Ranking point variants of a minibinder against ribonuclease H

The target is ribonuclease H from unclassified Demerecviridae.

Target sequence, possibly a single domain: MAKYLIATDGGARGNGDGTGASAWAFVVYDEGEFRKGSKSEGYPKHHRYTNNAMESLAILEALRWADRRPPHTDVTIFTDSNYMVQTINQWMWGWARSGWTKKSKGEIQNLETIKQIHAIIAKGERVILVKHVKGHQVGNSFEATSNREADALCNVKMDEIEFETEVLK

Starting minibinder, the first template: MLSKKEQASIQREQNVPAIDLIGVLFKELMKSKKAGKKENPEHNKLLEAGIKYLMALIKATDREKID

Backbone model:
Amino acid sequence: MAKYLIATDGGARGNGDGTGASAWAFVVYDEGEFRKGSKSEGYPKHHRYTNNAMESLAILEALRWADRRPPHTDVTIFTDSNYMVQTINQWMWGWARSGWTKKSKGEIQNLETIKQIHAIIAKGERVILVKHVKGHQVGNSFEATSNREADALCNVKMDEIEFETEVLK
Amino acid sequence: MLSKKEQASIQREQNVPAIDLIGVLFKELMKSKKAGKKENPEHNKLLEAGIKYLMALIKATDREKID
Repeated sequence: MAKYLIATDGGARGNGDGTGASAWAFVVYDEGEFRKGSKSEGYPKHHRYTNNAMESLAILEALRWADRRPPHTDVTIFTDSNYMVQTINQWMWGWARSGWTKKSKGEIQNLETIKQIHAIIAKGERVILVKHVKGHQVGNSFEATSNREADALCNVKMDEIEFETEVLK
Repeated sequence: MLSKKEQASIQREQNVPAIDLIGVLFKELMKSKKAGKKENPEHNKLLEAGIKYLMALIKATDREKID
């Protein structure tokens, strides 16, 4: 039975508030921690493309990939986003029970992405673990090096977007 | 003798600088394209080829295509 480790990262430039290029990435590793492959995408500035939006999208896209694997293909997803760890491991379950509303003021941010994440996990077809890693660590642990690889892919995509938007037009 | 985990770690440690170099090449290409009449087309071709080569090198470590 296959098991995968997936490093995810997302980010946005210009203070992370949708005023600069943004990107998400995920990198898939096998149980031996060898690279299987990666996917990433970048976007020009948009008010909805915040740091948290990109972090959530990175995890959704990783989960979409995992959902296309045979049943019982277990995955562990690594993210440096405390927001996403709290959302997936705690908050979204309460939101789902309450019809996707908060008891407190305000709206659930990134709701459509979070609903799709919940839908995949709630199927119960595989073990899905979402673990926090500290971002931008030095050292050679799997968590540190895989996070740096996902982060680097995000940066390349944002550089590519800036090139396309600033030079080609 | 290196364990399999150490071999895998070395692969990731090599990939990150290669990915970072792609970013540096994009920034250099952007500077060159913005230089206007001082743009050097042969230098641009080398930067573009370098970007393509490094992207292919990283993809060569993929064990399968991610869809």

All structures and binding effects described here come from computation and are not experimental measurements.

The first variant is D62K/D67W, and its predicted affinity is far lower. Both aspartates sit in the binder's C-terminal loop, where Asp62 forms a salt bridge with target Arg35 and Asp67 with target Arg69. The mutations remove both acids from a basic patch, and no reliable bound arrangement emerges. Lost charge pairing is a plausible cause, though neither mutation can be singled out.

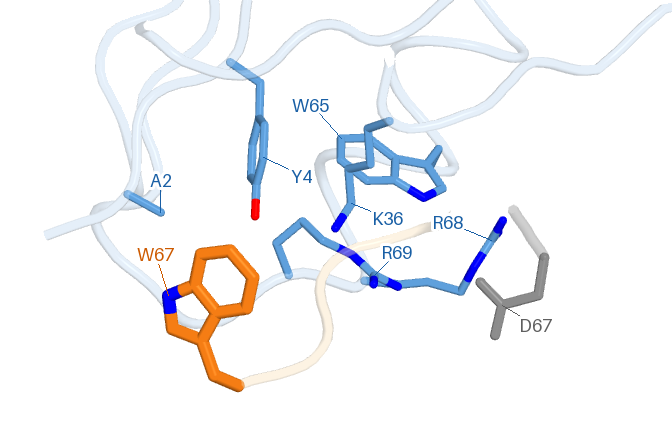
D67W, overlaid on the earlier pose, near target Tyr4, Trp65, Arg68 and Arg69, with the old side chain gray, the new one orange and target residues blue. Each close-up shows one of several predicted models, with close polar atoms joined by dashes; some don't hold up in repeat predictions, and the text doesn't count them.

With I22E, computed binding goes down sharply. Ile22, on the binder's first helix, rests against target Val156, whereas the glutamate version cannot be placed with confidence. Presumably a charge is costly to bury against this nonpolar spot.

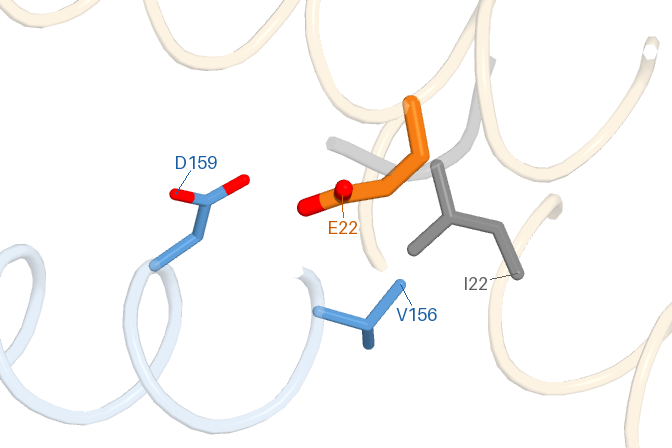
I22E beside target Val156 and Asp159.

I19L/R63L is predicted to stabilize the complex and becomes the template. On the first helix, Leu19 covers target Ala152, Leu153 and Val156 just as isoleucine does. In the loop, position 63 gives up a salt bridge to target Asp30 and contact with Phe34, but the leucine lies against target Arg35 and Lys36 and adds a backbone hydrogen bond to Arg35. Better backbone pairing may outweigh the lost charge pair, although either mutation could be responsible.

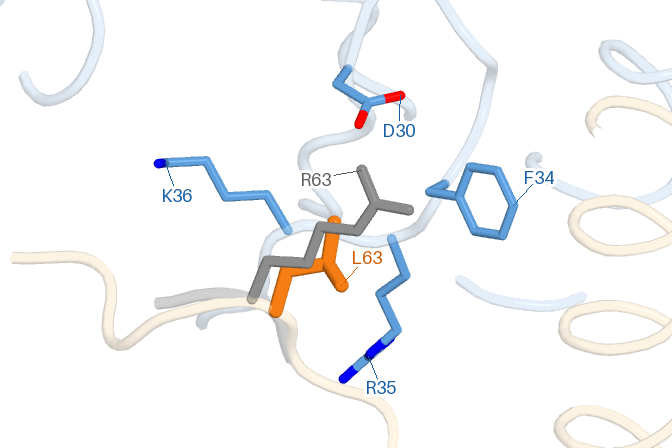
R63L among target Asp30, Phe34, Arg35 and Lys36.

L63Y leaves predicted affinity about the same, so Leu63 stays. Tyrosine hydrogen bonds to target Asp30 and reaches Phe34, but the backbone bond to target Arg35 disappears. The gains and losses seem to cancel.

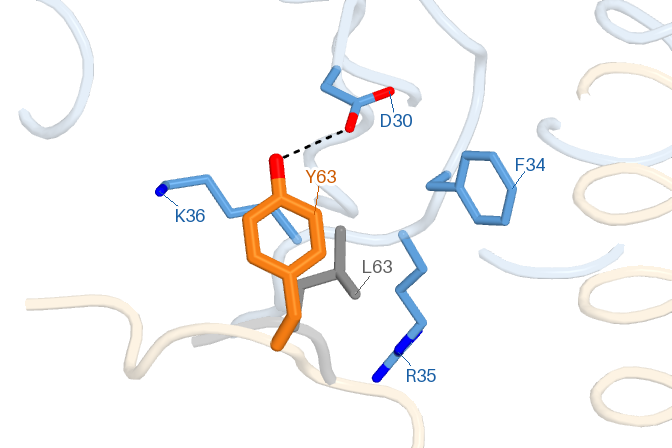
L63Y with target Asp30, Phe34, Arg35 and Lys36.

Computed binding goes up with I66V, which is carried forward. This loop residue sits on a largely hydrophobic target patch formed by Phe26, Gly37, Ser38 and Trp65. Valine keeps those contacts but no longer reaches target Val28 or Lys39, and binder Asp67 loses hydrogen bonds. The contacts do not explain the gain.

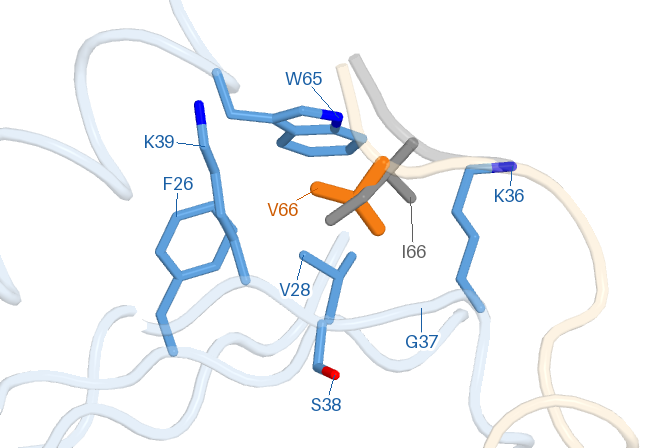
I66V against target Phe26, Val28, Gly37, Ser38, Lys39 and Trp65.

K33V/V66L gives a large predicted loss. Val33, late in the first helix, touches target Val167 as the lysine does, while Leu66 spreads further than valine, onto target Val28, Lys36 and Lys39. Touching more of the target is evidently not enough. Leucine's shape may suit the patch poorly, or removing Lys33 may be the problem.

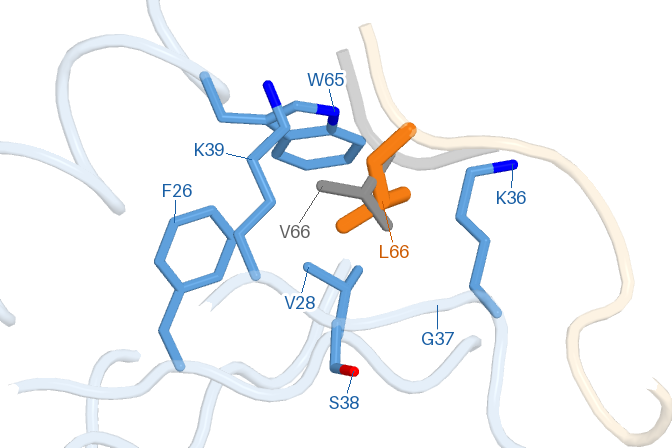
V66L with target Phe26, Val28, Lys36, Lys39 and Trp65.

For I22Y/L63K, predicted affinity is much lower. Binder Tyr22 still meets target Val156 and adds a hydrogen bond to Glu160, while binder Lys63 picks up target Phe34 but loses its packing and backbone bond with Arg35. The cost could lie in the bulkier ring, the reduced loop pairing or both.

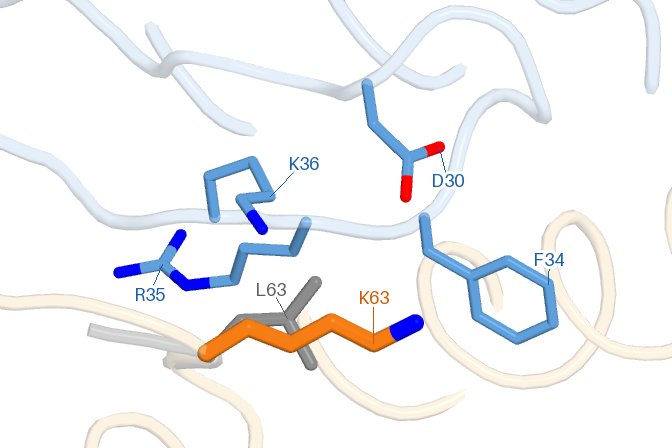
L63K near target Asp30, Phe34, Arg35 and Lys36.

K4W/E64D is predicted to destabilize the complex strongly. Near the binder's N-terminus, Trp4 keeps contact with target Phe34 and adds Gly32. In the loop, Glu64 holds target Lys36 through a backbone hydrogen bond, packing and a salt bridge, but the shorter Asp64 makes no lasting contact, and binder residues 62 and 63 lose contacts too. That suggests a loosened loop, though the two mutations are not separated.

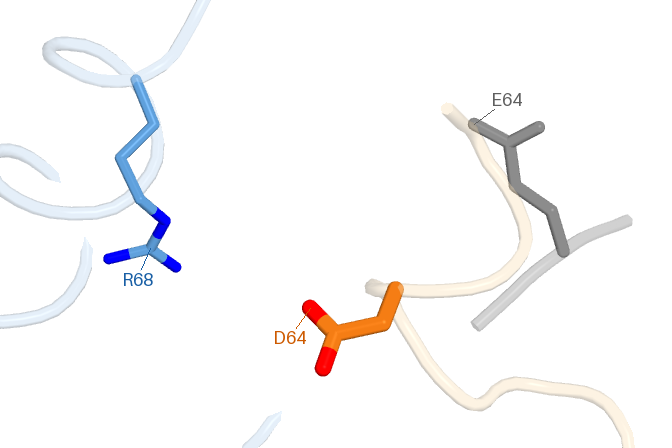
E64D and target Arg68, with the old binder overlaid on the new pose.

Q11W/D20I/K27Q, all on the first helix, sends computed binding far down. Trp11 lies against target Arg35 in place of glutamine's hydrogen bond to that residue's backbone, and binder Leu63 loses its hold on the same arginine. Binder positions 20 and 27 have little or no target contact either way. Crowding by the indole is one possible reading.

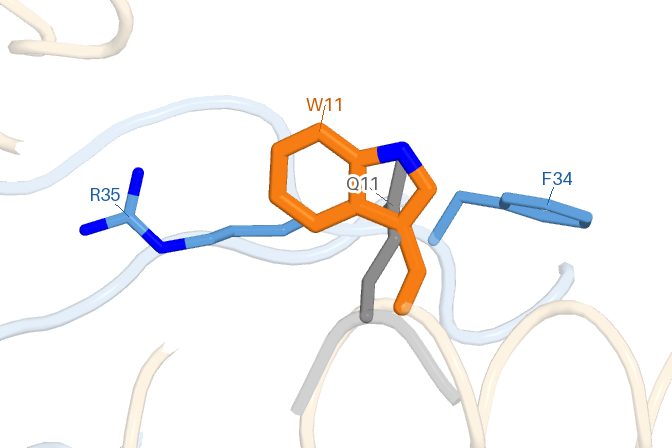
Q11W beside target Phe34 and Arg35.

L63R on its own is a predicted loss. Arginine recovers the salt bridge to target Asp30 and the contact with Phe34, but gives up the backbone bond to Arg35 and the packing along Arg35 and Lys36. Leucine is therefore preferred in this template, which supports a role for it in the earlier I19L/R63L gain.

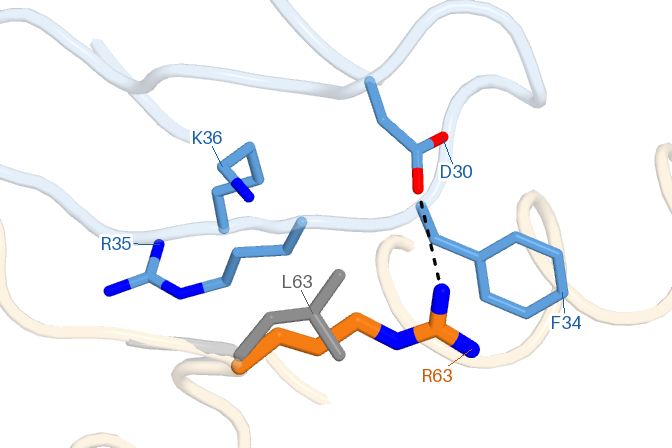
L63R among target Asp30, Phe34, Arg35 and Lys36.

Predicted affinity falls steeply with G23L/F26N/M30N, and the binder has no dependable placement. In the template, Phe26 and Met30 of the binder's first helix cover a stretch of target helix from Asp159 to Val167, both touching Phe163. Small, polar asparagines probably cannot replace that nonpolar surface. Leucine also adds bulk where binder Gly23 only grazes target Asp159, so the blame may be shared.

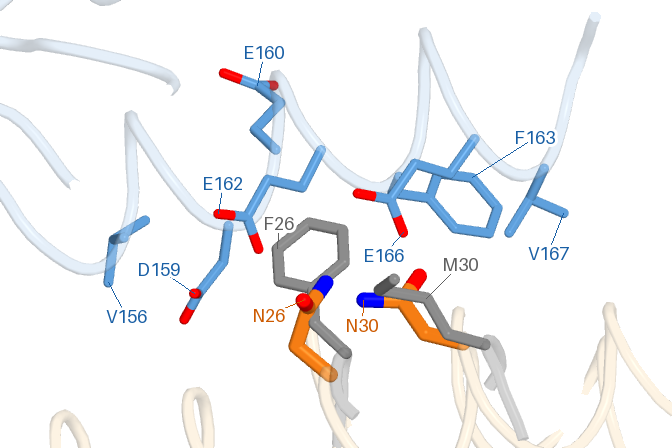
F26N and M30N, overlaid on the earlier pose, along target Asp159, Glu160, Glu162, Phe163, Glu166 and Val167.

K33L brings a large drop in computed binding. Leucine keeps the lysine's contact with target Val167, so the local packing offers no explanation. Far along the chain, binder Asp62 loses its salt bridge to target Arg35 and its contacts with Lys36 and Gly37, for no obvious reason. The result also cautions against blaming Leu66 alone for K33V/V66L.

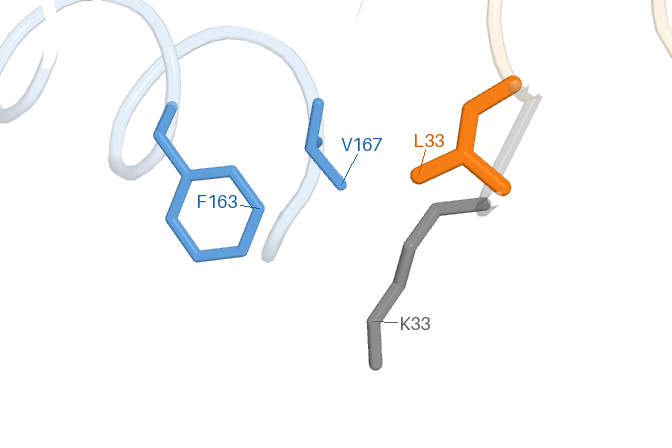
K33L next to target Phe163 and Val167.

Q7W/L29M is expected to destabilize the complex considerably. Both first-helix positions keep their partners, target Phe34 for residue 7 and target Phe163 for residue 29, while binder Met30 slips off target Val167. These modest contact changes hardly account for so large an effect.

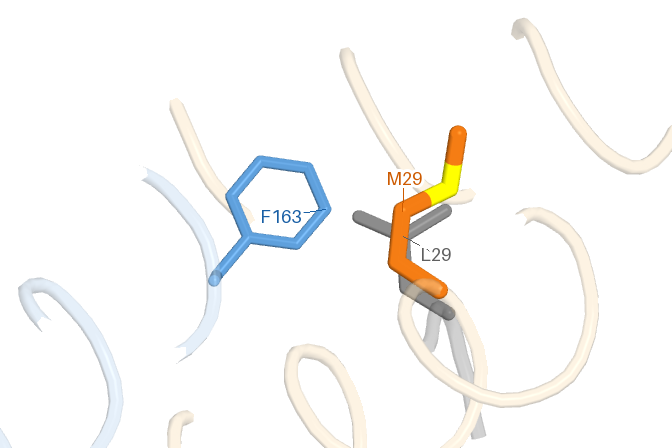
L29M against target Phe163.

With Q11D/L63R/V66I, predicted affinity is higher, and this variant becomes the template. Binder Asp11 trades glutamine's hydrogen bond to the backbone of target Arg35 for packing against that residue. Binder Arg63 keeps only its backbone bond to target Lys36, and Ile66 regains target Val28. Elsewhere, binder Thr61 gains a hydrogen bond to target Arg35, and binder Arg12 reaches target Glu149. Since both loop mutations reverse changes favored earlier, an acid near Arg35 is an appealing explanation, but Asp11 shows no salt bridge and is not tested alone.

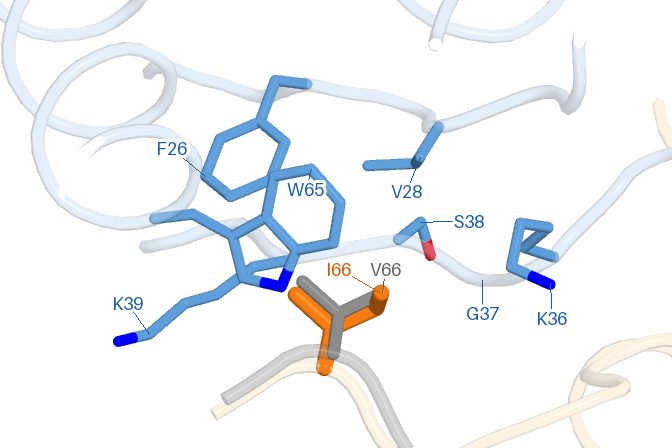
V66I on target Phe26, Val28, Gly37, Ser38 and Trp65.

I66T/D67W lowers computed binding. The more polar Thr66 leaves the target patch around Phe26, Val28 and Trp65, and binder Trp67 moves onto it, abandoning the aspartate's links to target Arg68 and Arg69. Binder Glu64 also loses its salt bridge to target Lys36. Filling the patch from the neighboring position apparently fails to repay those losses.

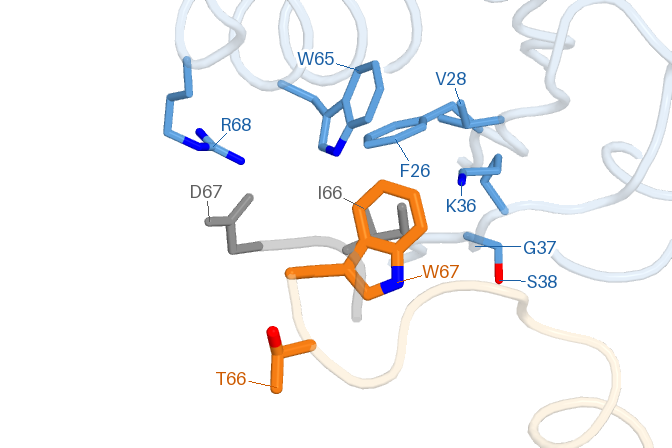
D67W and I66T with target Phe26, Val28, Lys36, Trp65 and Arg68.

N15I produces a large predicted loss. Asn15, on the binder's first helix, hydrogen bonds to target Glu149. Isoleucine still touches that glutamate and also reaches target Arg35, but cannot make the bond, and binder Asp11 and Arg12 lose some packing. A carboxylate left without this polar partner is a likely cost.

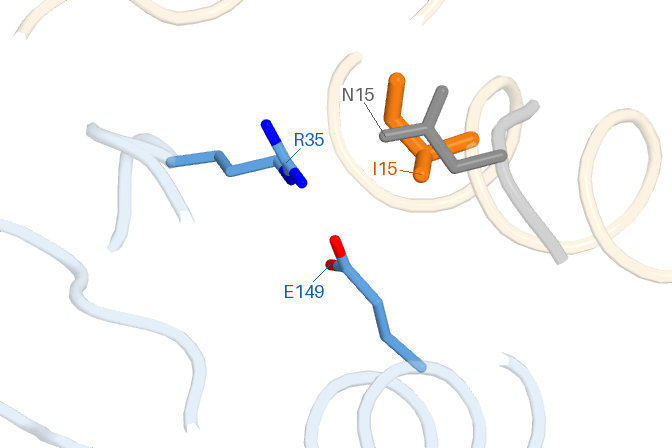
N15I with target Arg35 and Glu149.

V16K, one residue along, has lower predicted affinity. Valine nestles against target Arg148 and Glu149, whereas lysine finds no stable partner, and binder Arg12 loses its hydrogen bond to the backbone of target Glu33. Charged side chains have nonpolar stems, which may be why a compact hydrophobic residue suits this spot.

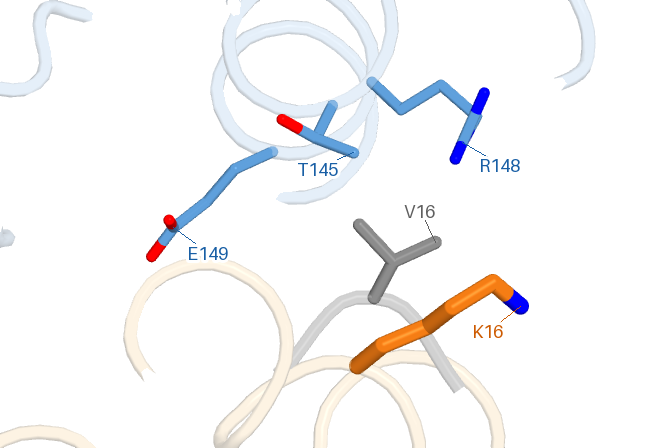
V16K near target Thr145, Arg148 and Glu149.

M55S makes no appreciable difference to computed binding, and the template is kept. Met55, on the binder's second helix, only brushes target Val156, so there is probably little to lose when serine fails to reach it.

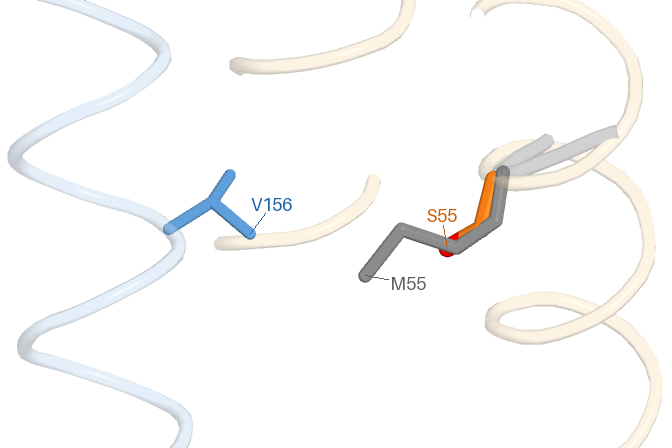
M55S and target Val156.

The best design overall is the template from Q11D/L63R/V66I. Positions 63 and 66 are back to their starting residues, so it differs from the start only by Q11D/I19L. Its predicted affinity is far higher than the start's, and its interface is modelled with confidence.

Final sequence: MLSKKEQASIDREQNVPALDLIGVLFKELMKSKKAGKKENPEHNKLLEAGIKYLMALIKATDREKID

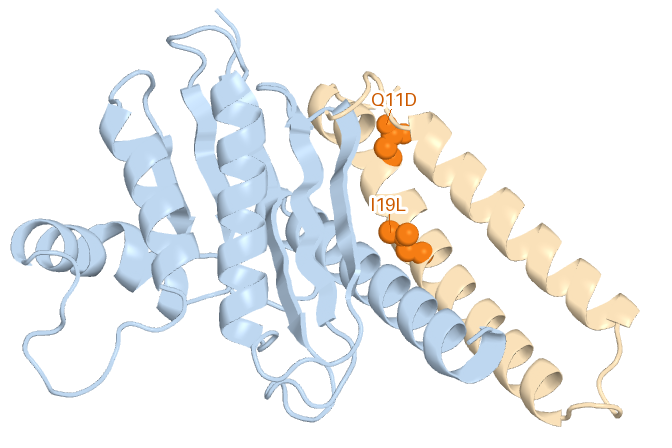
The final complex, with the target pale blue, the binder pale orange and the side chains that differ from the start as orange spheres.

The predictions favor a binder that holds this target with a long helix and a C-terminal loop. On the helix, hydrophobic Leu19, Ile22, Phe26, Leu29 and Met30 follow the target surface from Ala152 to Val167, with lysine preferred over leucine at binder position 33. Earlier in the helix, Arg12 bonds to target Glu33 and Thr145, position 15 wants a hydrogen bond donor for target Glu149, and position 16 a small nonpolar side chain. Binder Asp11 lies against target Arg35, though its own contribution, like that of Leu19, is unresolved.

In the loop, the favored pattern is Asp62, Glu64 and Asp67 facing target Arg35, Lys36 and Arg69, backbone pairing with target Lys36, and valine or isoleucine at 66 for the patch around target Phe26 and Trp65. The choice at binder positions 63 and 66 is best judged together with the rest of the sequence. The predictions argue against putting polar residues in the helix's hydrophobic stripe, stripping the loop of its acids, or adding bulk just to touch more of the target: every variant that introduces a tryptophan fares worse, although always in company with other mutations.